The target is a bacterial thioredoxin family protein: MSDLKIEVFGAGCAKCRKTQELFMRALSEMGIAADVQHITDMNEMINRGVMFTPAVFINGEKVIEGKVPTLPEVFSLLRNAGAGP

The starting binder is a nanobody, numbered sequentially along its chain: EVQVVESGGGLVQPGGSLRLSCAASGFSPGSYIAPIGWYRQAPGNQHERVAIIDRGGSTEYPDSVKGRFTISRDNAKNTGYLQMNSLKSEDTAVYYCATLVERDDGTSRIYWGQGTQVTVSS

Computed backbone of the complex, before any changes:
């Protein structure tokens, strides 16, 4: 069983919320648990090298910046991180 | 294009005061400034946040400047200010303004100014 840490960066942006929803939906469909954190702090964005939002890190690695993924992309990203079948 | 420009730096004696300004311009329609932050960097150190103010006026400061520095903003002018009082030699650094600009397409981007030097020396 993999422990996933998913960090979604974005201060109040509609596309940031959509991105978080897509990850939550994919996790639910895959039946896996993950630590999903929405980070709105500009200081944290700066410290992590985030220049554009939405941005997504999976297990500490930035996988998305400046776009909303499609649901198939989210599944692919989660599988590449070792989640589910 | 959005531009962020700092001003107000200079040389001051210990115990003195300076007021920094951070002016943002070049916004596309529907864009706005969300938080404004001030950061400083002395040679050999990483950036240190010295103040942040959100769009609603809520502020946060590290202990190193609390009680001495005050951040404010004028949303109509897209400008942030940092009032620095009781300056010490350890406050010597390049001060940078950073702001997160929210766009009407639902994305955001961080913009930095070029920095303004503050030197506290007797």
């Amino acid at each position: 069983m993999s422990d996933l840490k998913i960090e979604v960066f974005g201060a109040g942006c509609a596309k940031c919320r959509k991105t978080q929803e897509l990850f939550m939906r994919a996790l639910s469909e895959m039946g896996i648990a993950a630590d999903v954190q929405h980070i709105t702090d500009m200081n944290e964005m700066i410290n992590r090298g985030v220049m554009f939002t939405p941005a997504v890190f999976i297990n500490g690695e930035k996988v998305i910046e400046g776009k909303v993924p499609t649901l198939p992309e989210v599944f692919s990203l989660l599988r590449n991180a070792g989640a589910g079948p | 294009e959005v531009q962020v420009v700092e001003s107000g730096g200079g040389l001051v004696q210990p115990g003195g005061s300076l007021r920094l300004s951070c002016a943002a311009s070049g916004f596309s329609p529907g864009s706005y400034i969300a938080p404004i932050g001030w950061y400083r960097q002395a040679p050999g150190n990483q950036h240190e946040r010295v103040a942040i103010i959100d769009r609603g006026g809520s502020t946060e400061y590290p202990d190193s400047v609390k009680g001495r520095f005050t951040i404010s903003r004028d949303n109509a002018k897209n400008t942030g200010y940092l009032q620095m009082n009781s300056l010490k030699s350890e406050d010597t650094a390049v001060y940078y303004c950073a702001t997160l600009v929210e766009r009407d397409d639902g994305t955001s981007r961080i913009y930095w100014g070029q920095g303004t030097q503050v030197t506290v020396s007797s």

Every structure and effect described here rests on a computer model's assessment of the interface, not on measurement.

Problem: The mutation E102N replaces the binder's Glu102, a CDR3 residue that only grazes the target's Ala11, Gly12 and Cys13. Is this mutant predicted to bind more strongly than the starting design?

Solution: Yes, it is predicted to bind more strongly, and it becomes the baseline. Asn102 merely brushes Ala11, so direct contacts do not explain the gain. A shorter, neutral, polar side chain may suit the shape of the binder's loop.

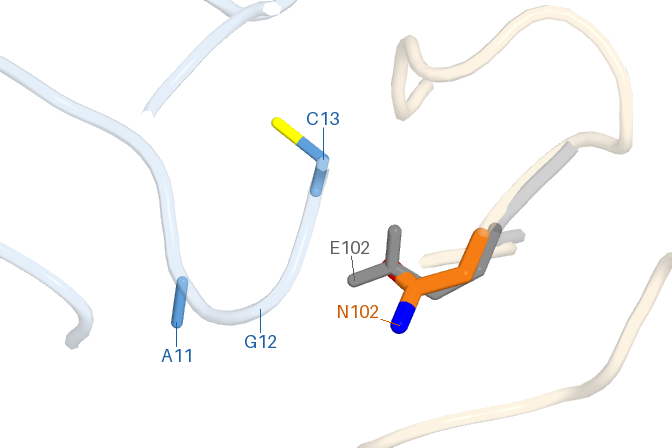
E102N beside the target's Ala11, Gly12 and Cys13, with the old side chain in gray, the new one in orange and target residues in blue. Only one of the repeated predictions is pictured each time, with dashes for its possible hydrogen bonds; the text goes by what most predictions agree on, which may be fewer bonds.

Problem: R109E reverses the charge of Arg109 in CDR3, which rests against the target's Phe52. Is it expected to be an upgrade?

Solution: No, the prediction is a large downgrade, and Arg109 stays. The model cannot place this mutant reliably on the target. Arginine's long, positive side chain suits an aromatic ring, and a shorter, negative glutamate is probably a poor substitute.

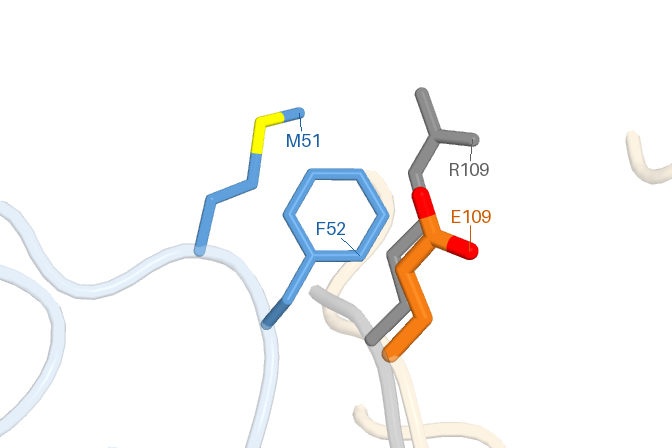
R109E laid onto the baseline's pose, with the target's Met51 and Phe52.

Problem: S108E changes Ser108 in CDR3, which hydrogen-bonds to the target's Thr53 through both backbone and side chain. If this mutant were made, would it lose grip on the target?

Solution: No, its grip is predicted to tighten, and S108E joins E102N in the baseline. Glu108 still bonds to Thr53, adds hydrogen bonds to the backbone of the target's Ala11, Gly12 and Cys13, and packs against Ala11, Cys13 and Thr53. A run of backbone NH groups makes a good cradle for a carboxylate, and glutamate seems long enough to reach one that serine cannot.

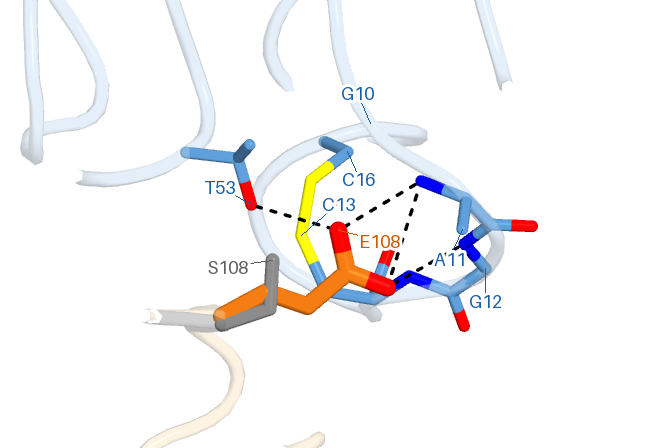
S108E among the target's Gly10, Ala11, Gly12, Cys13, Cys16 and Thr53.

Problem: N102V puts valine in place of the binder's Asn102, which now lightly touches the target's Gly12 and Cys13. Is stronger binding predicted?

Solution: No, predicted binding is far weaker, and the baseline keeps Asn102. Val102 makes no lasting contact with the target, but so little contact is lost that the cause may lie within CDR3. Valine branches at its beta carbon and disfavors some backbone shapes that asparagine adopts easily.

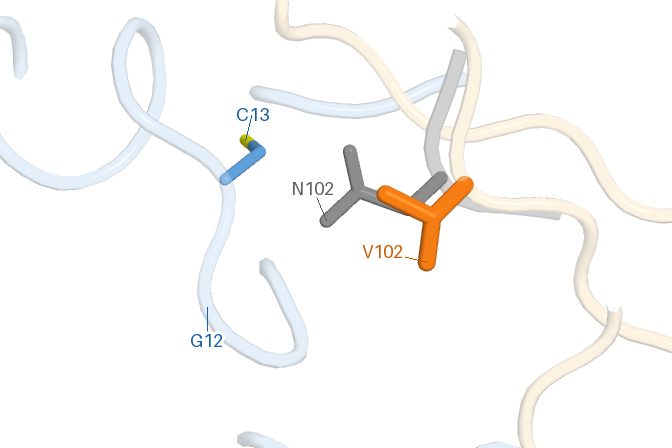
N102V near the target's Gly12 and Cys13.

Problem: P35Y brings an aromatic ring to CDR1, where Pro35 lies against the target's Met42. Does the model see an upgrade?

Solution: Yes, a predicted upgrade, so the baseline becomes P35Y/E102N/S108E. Tyr35 keeps the Met42 contact, reaches the target's Ala11 and hydrogen-bonds to the backbone of its Thr40. These additions apparently outweigh two possible costs: the binder's Ile110 no longer packs against Met42, and its Glu60 comes close to another negative residue, the target's Asp41.

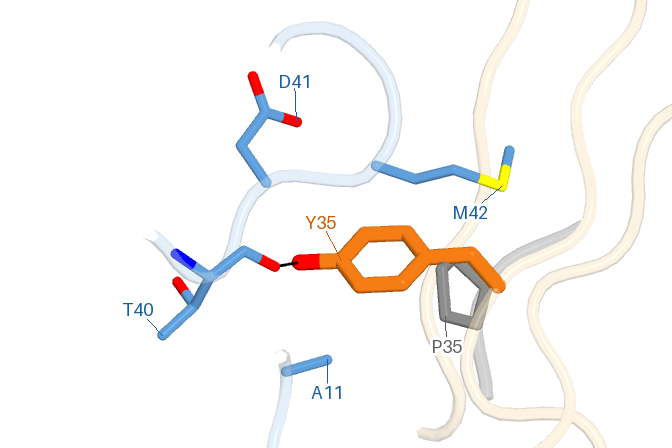
P35Y with the target's Ala11, Thr40, Asp41 and Met42.

Problem: L100Y enlarges Leu100 in CDR3, which nestles against the target's Met42 and Met45. Would this mutant lose grip?

Solution: Yes, its grip is expected to loosen greatly, and Leu100 is retained. No trustworthy bound arrangement emerges, so there are no new contacts to read. Leucine's nonpolar side chain suits the two methionines, and a longer, rigid ring tipped with a hydroxyl probably does not fit the same space.

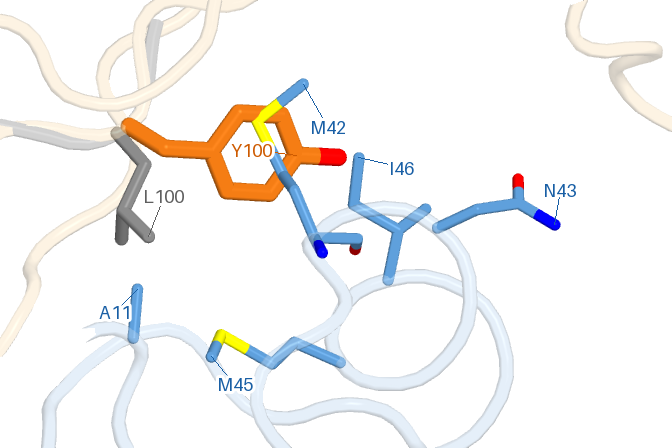
L100Y laid onto the baseline's pose, with the target's Ala11, Met42, Asn43, Met45 and Ile46.

Problem: V101I adds a carbon to Val101, a CDR3 residue with no consistent target contact. Is the mutant predicted to bind more strongly?

Solution: No, it appears comparable in the model, and the baseline is unchanged. Ile101 does not engage the target either, which is presumably why this conservative swap matters so little.

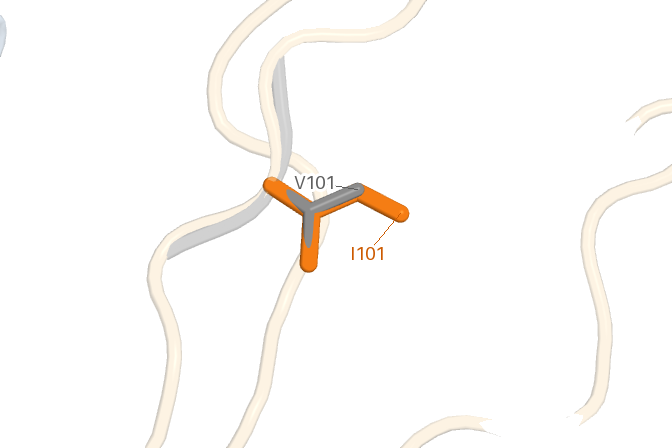
V101I, with no target residue close enough to be drawn.

Problem: R103L removes the positive charge of Arg103 in CDR3, which just skims the target's Phe52. Is it a predicted upgrade?

Solution: No, it is more of a sidegrade in the model, and it is not carried forward. Leu103 has no stable contact with the target. The glancing touch of Arg103 seems dispensable, in contrast to the closer packing of Arg109 on the same ring.

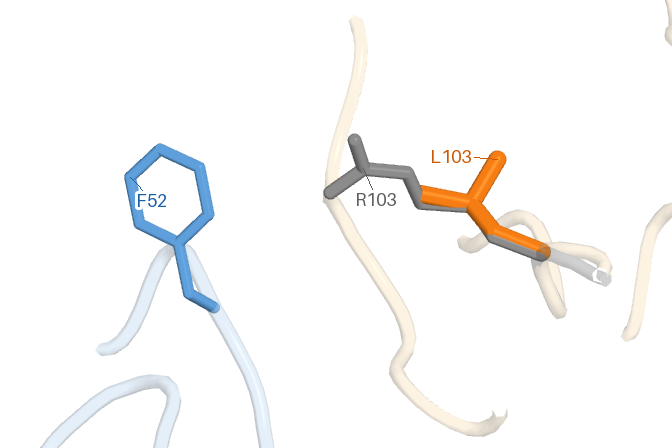
R103L near the target's Phe52.

Problem: D105E lengthens Asp105 in CDR3, whose backbone forms a hydrogen bond with the target's Lys15. Would the binder's grip loosen?

Solution: No, its computed grip stays about the same, and the baseline keeps Asp105. Glu105 makes the same backbone bond and carries the same charge, so side-chain length likely counts for little here.

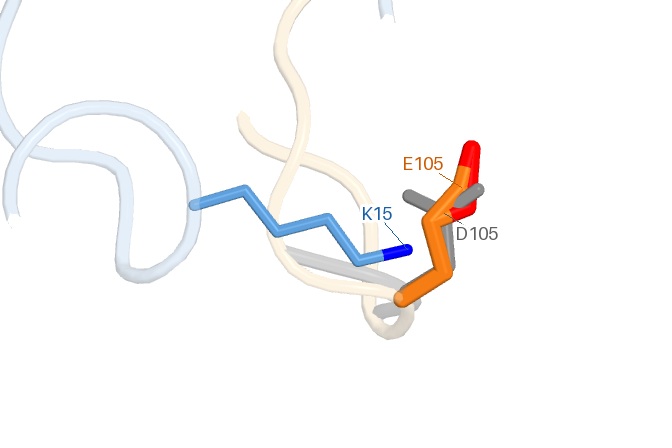
D105E beside the target's Lys15.

Problem: N102Q extends the binder's Asn102, at the fringe of the target's Gly12 and Cys13, by one carbon while keeping its amide. Does the model predict stronger binding?

Solution: No, it predicts weaker binding, so Asn102 stays. Gln102 does pack against Cys13, but the binder's Tyr35 loses its hydrogen bond to the target's Thr40, and its Leu100 comes off the target's Met45. The binder's Glu60 also leaves the vicinity of the target's Asp41, evidently without compensating. The longer side chain may win its local contact by nudging the rest of the interface out of position.

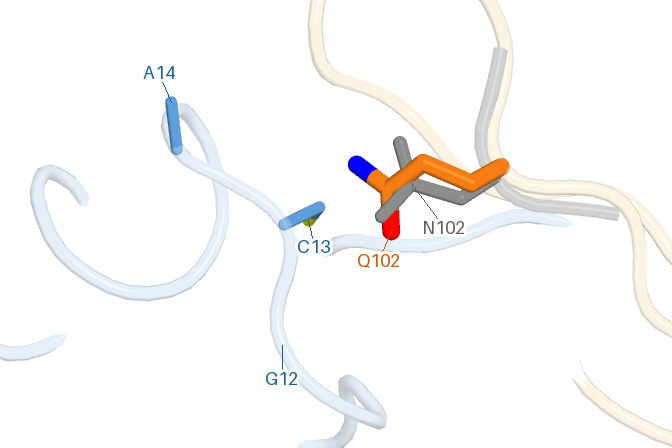
N102Q with the target's Gly12, Cys13 and Ala14.

Problem: I110V trims Ile110 in CDR3, which leans on the target's Met51 and shares a backbone-to-backbone hydrogen bond with it. Is this an upgrade?

Solution: No, it is modelled as a large downgrade, and Ile110 remains. Val110 preserves the hydrogen bond but loses the packing against Met51. This suggests that the backbone bond alone is not enough, and that isoleucine's extra carbon fills a nonpolar space that matters.

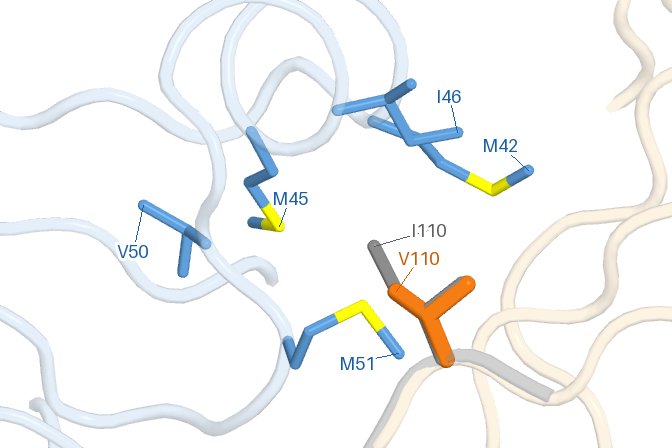
I110V among the target's Met42, Met45, Ile46, Val50 and Met51.

Problem: G37W places tryptophan in CDR1 at Gly37, which has only faint contact with the target's Met42. If made, would this mutant lose grip?

Solution: Yes, its predicted grip loosens sharply, and the baseline keeps Gly37. The model finds no convincing way to seat the mutant. Having no side chain, glycine may leave room for the target helix bearing Met42 and Ile46, room that an indole ring would take up.

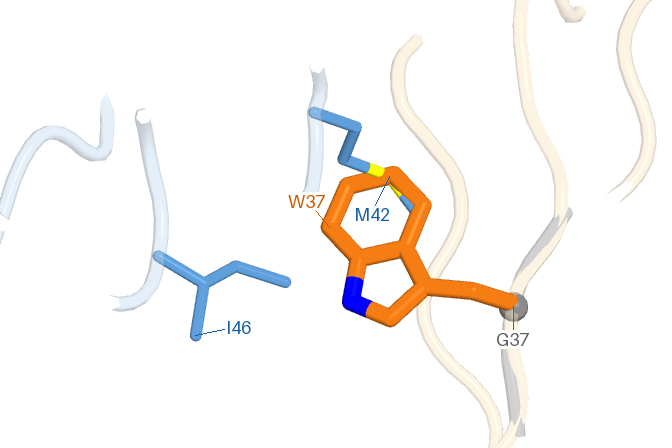
G37W laid onto the baseline's pose, with the target's Met42 and Ile46.

Problem: N102Y puts an aromatic ring where the binder's Asn102 grazes the target's Gly12 and Cys13. Is this mutant predicted to bind more strongly?

Solution: No, it appears to bind more weakly in the model, and it is set aside. Tyr102 only brushes the target's Ala11 and Gly12. Elsewhere, the binder's Leu100, Thr107 and Ile110 gain packing against the target's Ala11, Lys15 and Met42, respectively, and its Glu60 is no longer near the target's Asp41. However, the binder's Tyr35 loses both its Ala11 contact and its bond to Thr40. As with glutamine, a larger residue seems to rearrange the interface at the expense of Tyr35.

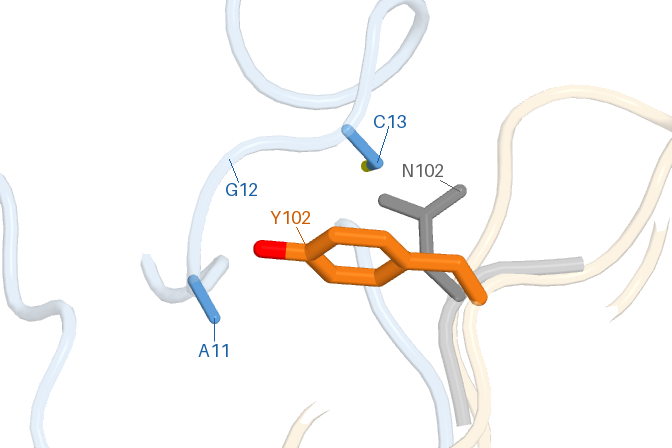
N102Y near the target's Ala11, Gly12 and Cys13.

Problem: N102I swaps the binder's Asn102, with its light touch on the target's Gly12 and Cys13, for isoleucine. Should we expect an upgrade?

Solution: No, the computed result is a steep downgrade, and Asn102 is kept. The mutant's placement is too uncertain to assign contacts. Isoleucine and valine are both nonpolar and beta-branched, and both fare worse than glutamine or tyrosine, which supports the idea that this position influences the shape of CDR3.

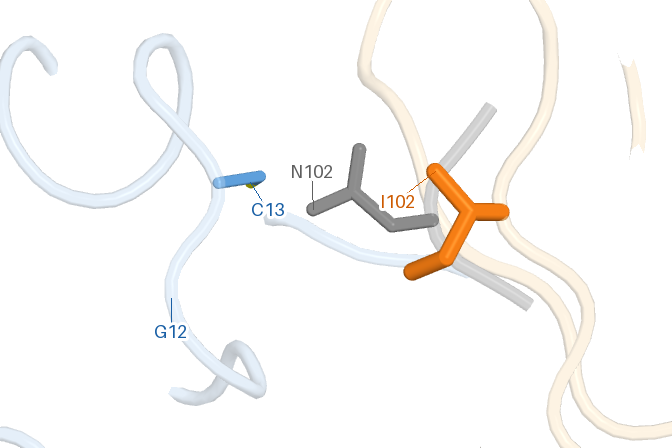
N102I with the target's Gly12 and Cys13.

Problem: L100W substitutes tryptophan for the binder's Leu100, which sits against the target's Met42 and Met45. Would its hold on the target slacken?

Solution: Yes, its hold is predicted to slacken greatly, so Leu100 stays. The modelled complex is again too doubtful to interpret. Tryptophan is largely nonpolar yet fares badly, as tyrosine does, which points to bulk and shape as the likely shared problem.

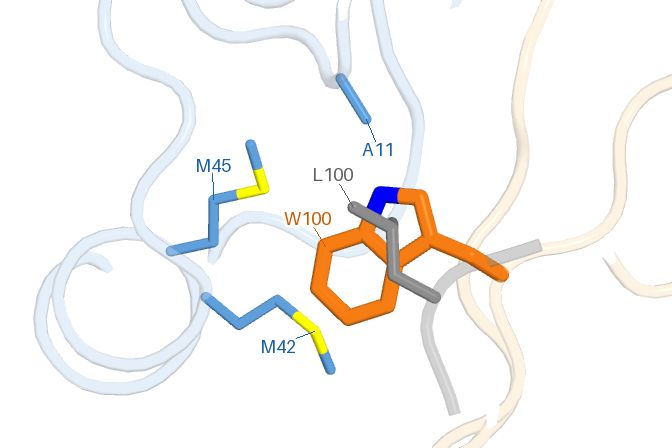
L100W with the target's Ala11, Met42 and Met45.

Problem: I36L moves the branch point of Ile36 in CDR1, a residue in marginal contact with the target's Met42. Is binding predicted to strengthen?

Solution: No, predicted binding is comparable, and the baseline stands. Leu36 touches Met42 just as lightly, so either of these equally sized nonpolar residues seems to serve.

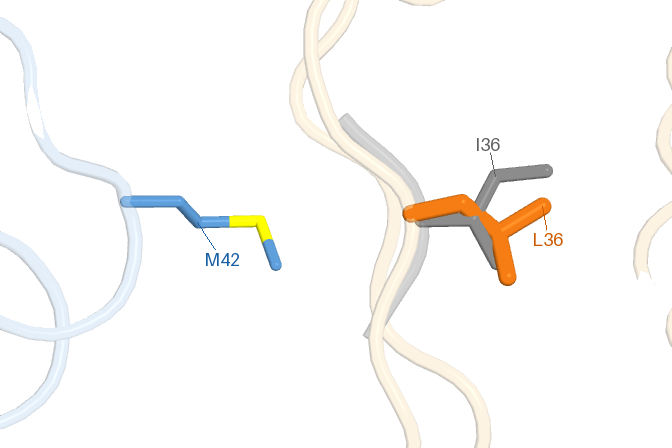
I36L near the target's Met42.

The best design overall is P35Y/E102N/S108E, which has a confidently modelled interface and is predicted to bind far better than the start: EVQVVESGGGLVQPGGSLRLSCAASGFSPGSYIAYIGWYRQAPGNQHERVAIIDRGGSTEYPDSVKGRFTISRDNAKNTGYLQMNSLKSEDTAVYYCATLVNRDDGTERIYWGQGTQVTVSS

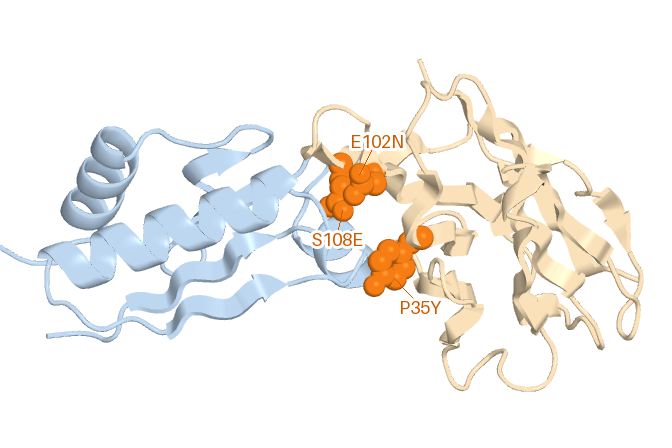
The whole final complex, with the target in pale blue, the binder in pale orange and the side chains of P35Y/E102N/S108E as orange spheres.

The predictions favor a binder that offers polar partners to the backbone of the target's loops and closely fitted side chains to its nonpolar surface. Glutamate at binder position 108 reaches the target's backbone from Ala11 to Cys13 while holding Thr53. Tyrosine at 35 spans the target's Ala11 and Met42 and bonds to the backbone of Thr40. Leucine at 100 suits the target's Met42 and Met45, isoleucine at 110 its Met51, and arginine at 109 its Phe52. The binder's Tyr39, Arg49, Ile52 and Trp112 also cover the target helix at Met42, Asn43 and Ile46, and the backbone of its Gly106 bonds to the target's Lys15, though no mutant tests these positions.

At binder position 102, the predictions favor short, polar asparagine despite its scant contact, while longer residues do worse and beta-branched ones far worse. They also argue against aromatic rings at 100, tryptophan at 37, a charge reversal at 109 and shortening 110 to valine. The mutations tried at 36, 101, 103 and 105, where side chains make little or no contact with the target, leave predicted binding about the same.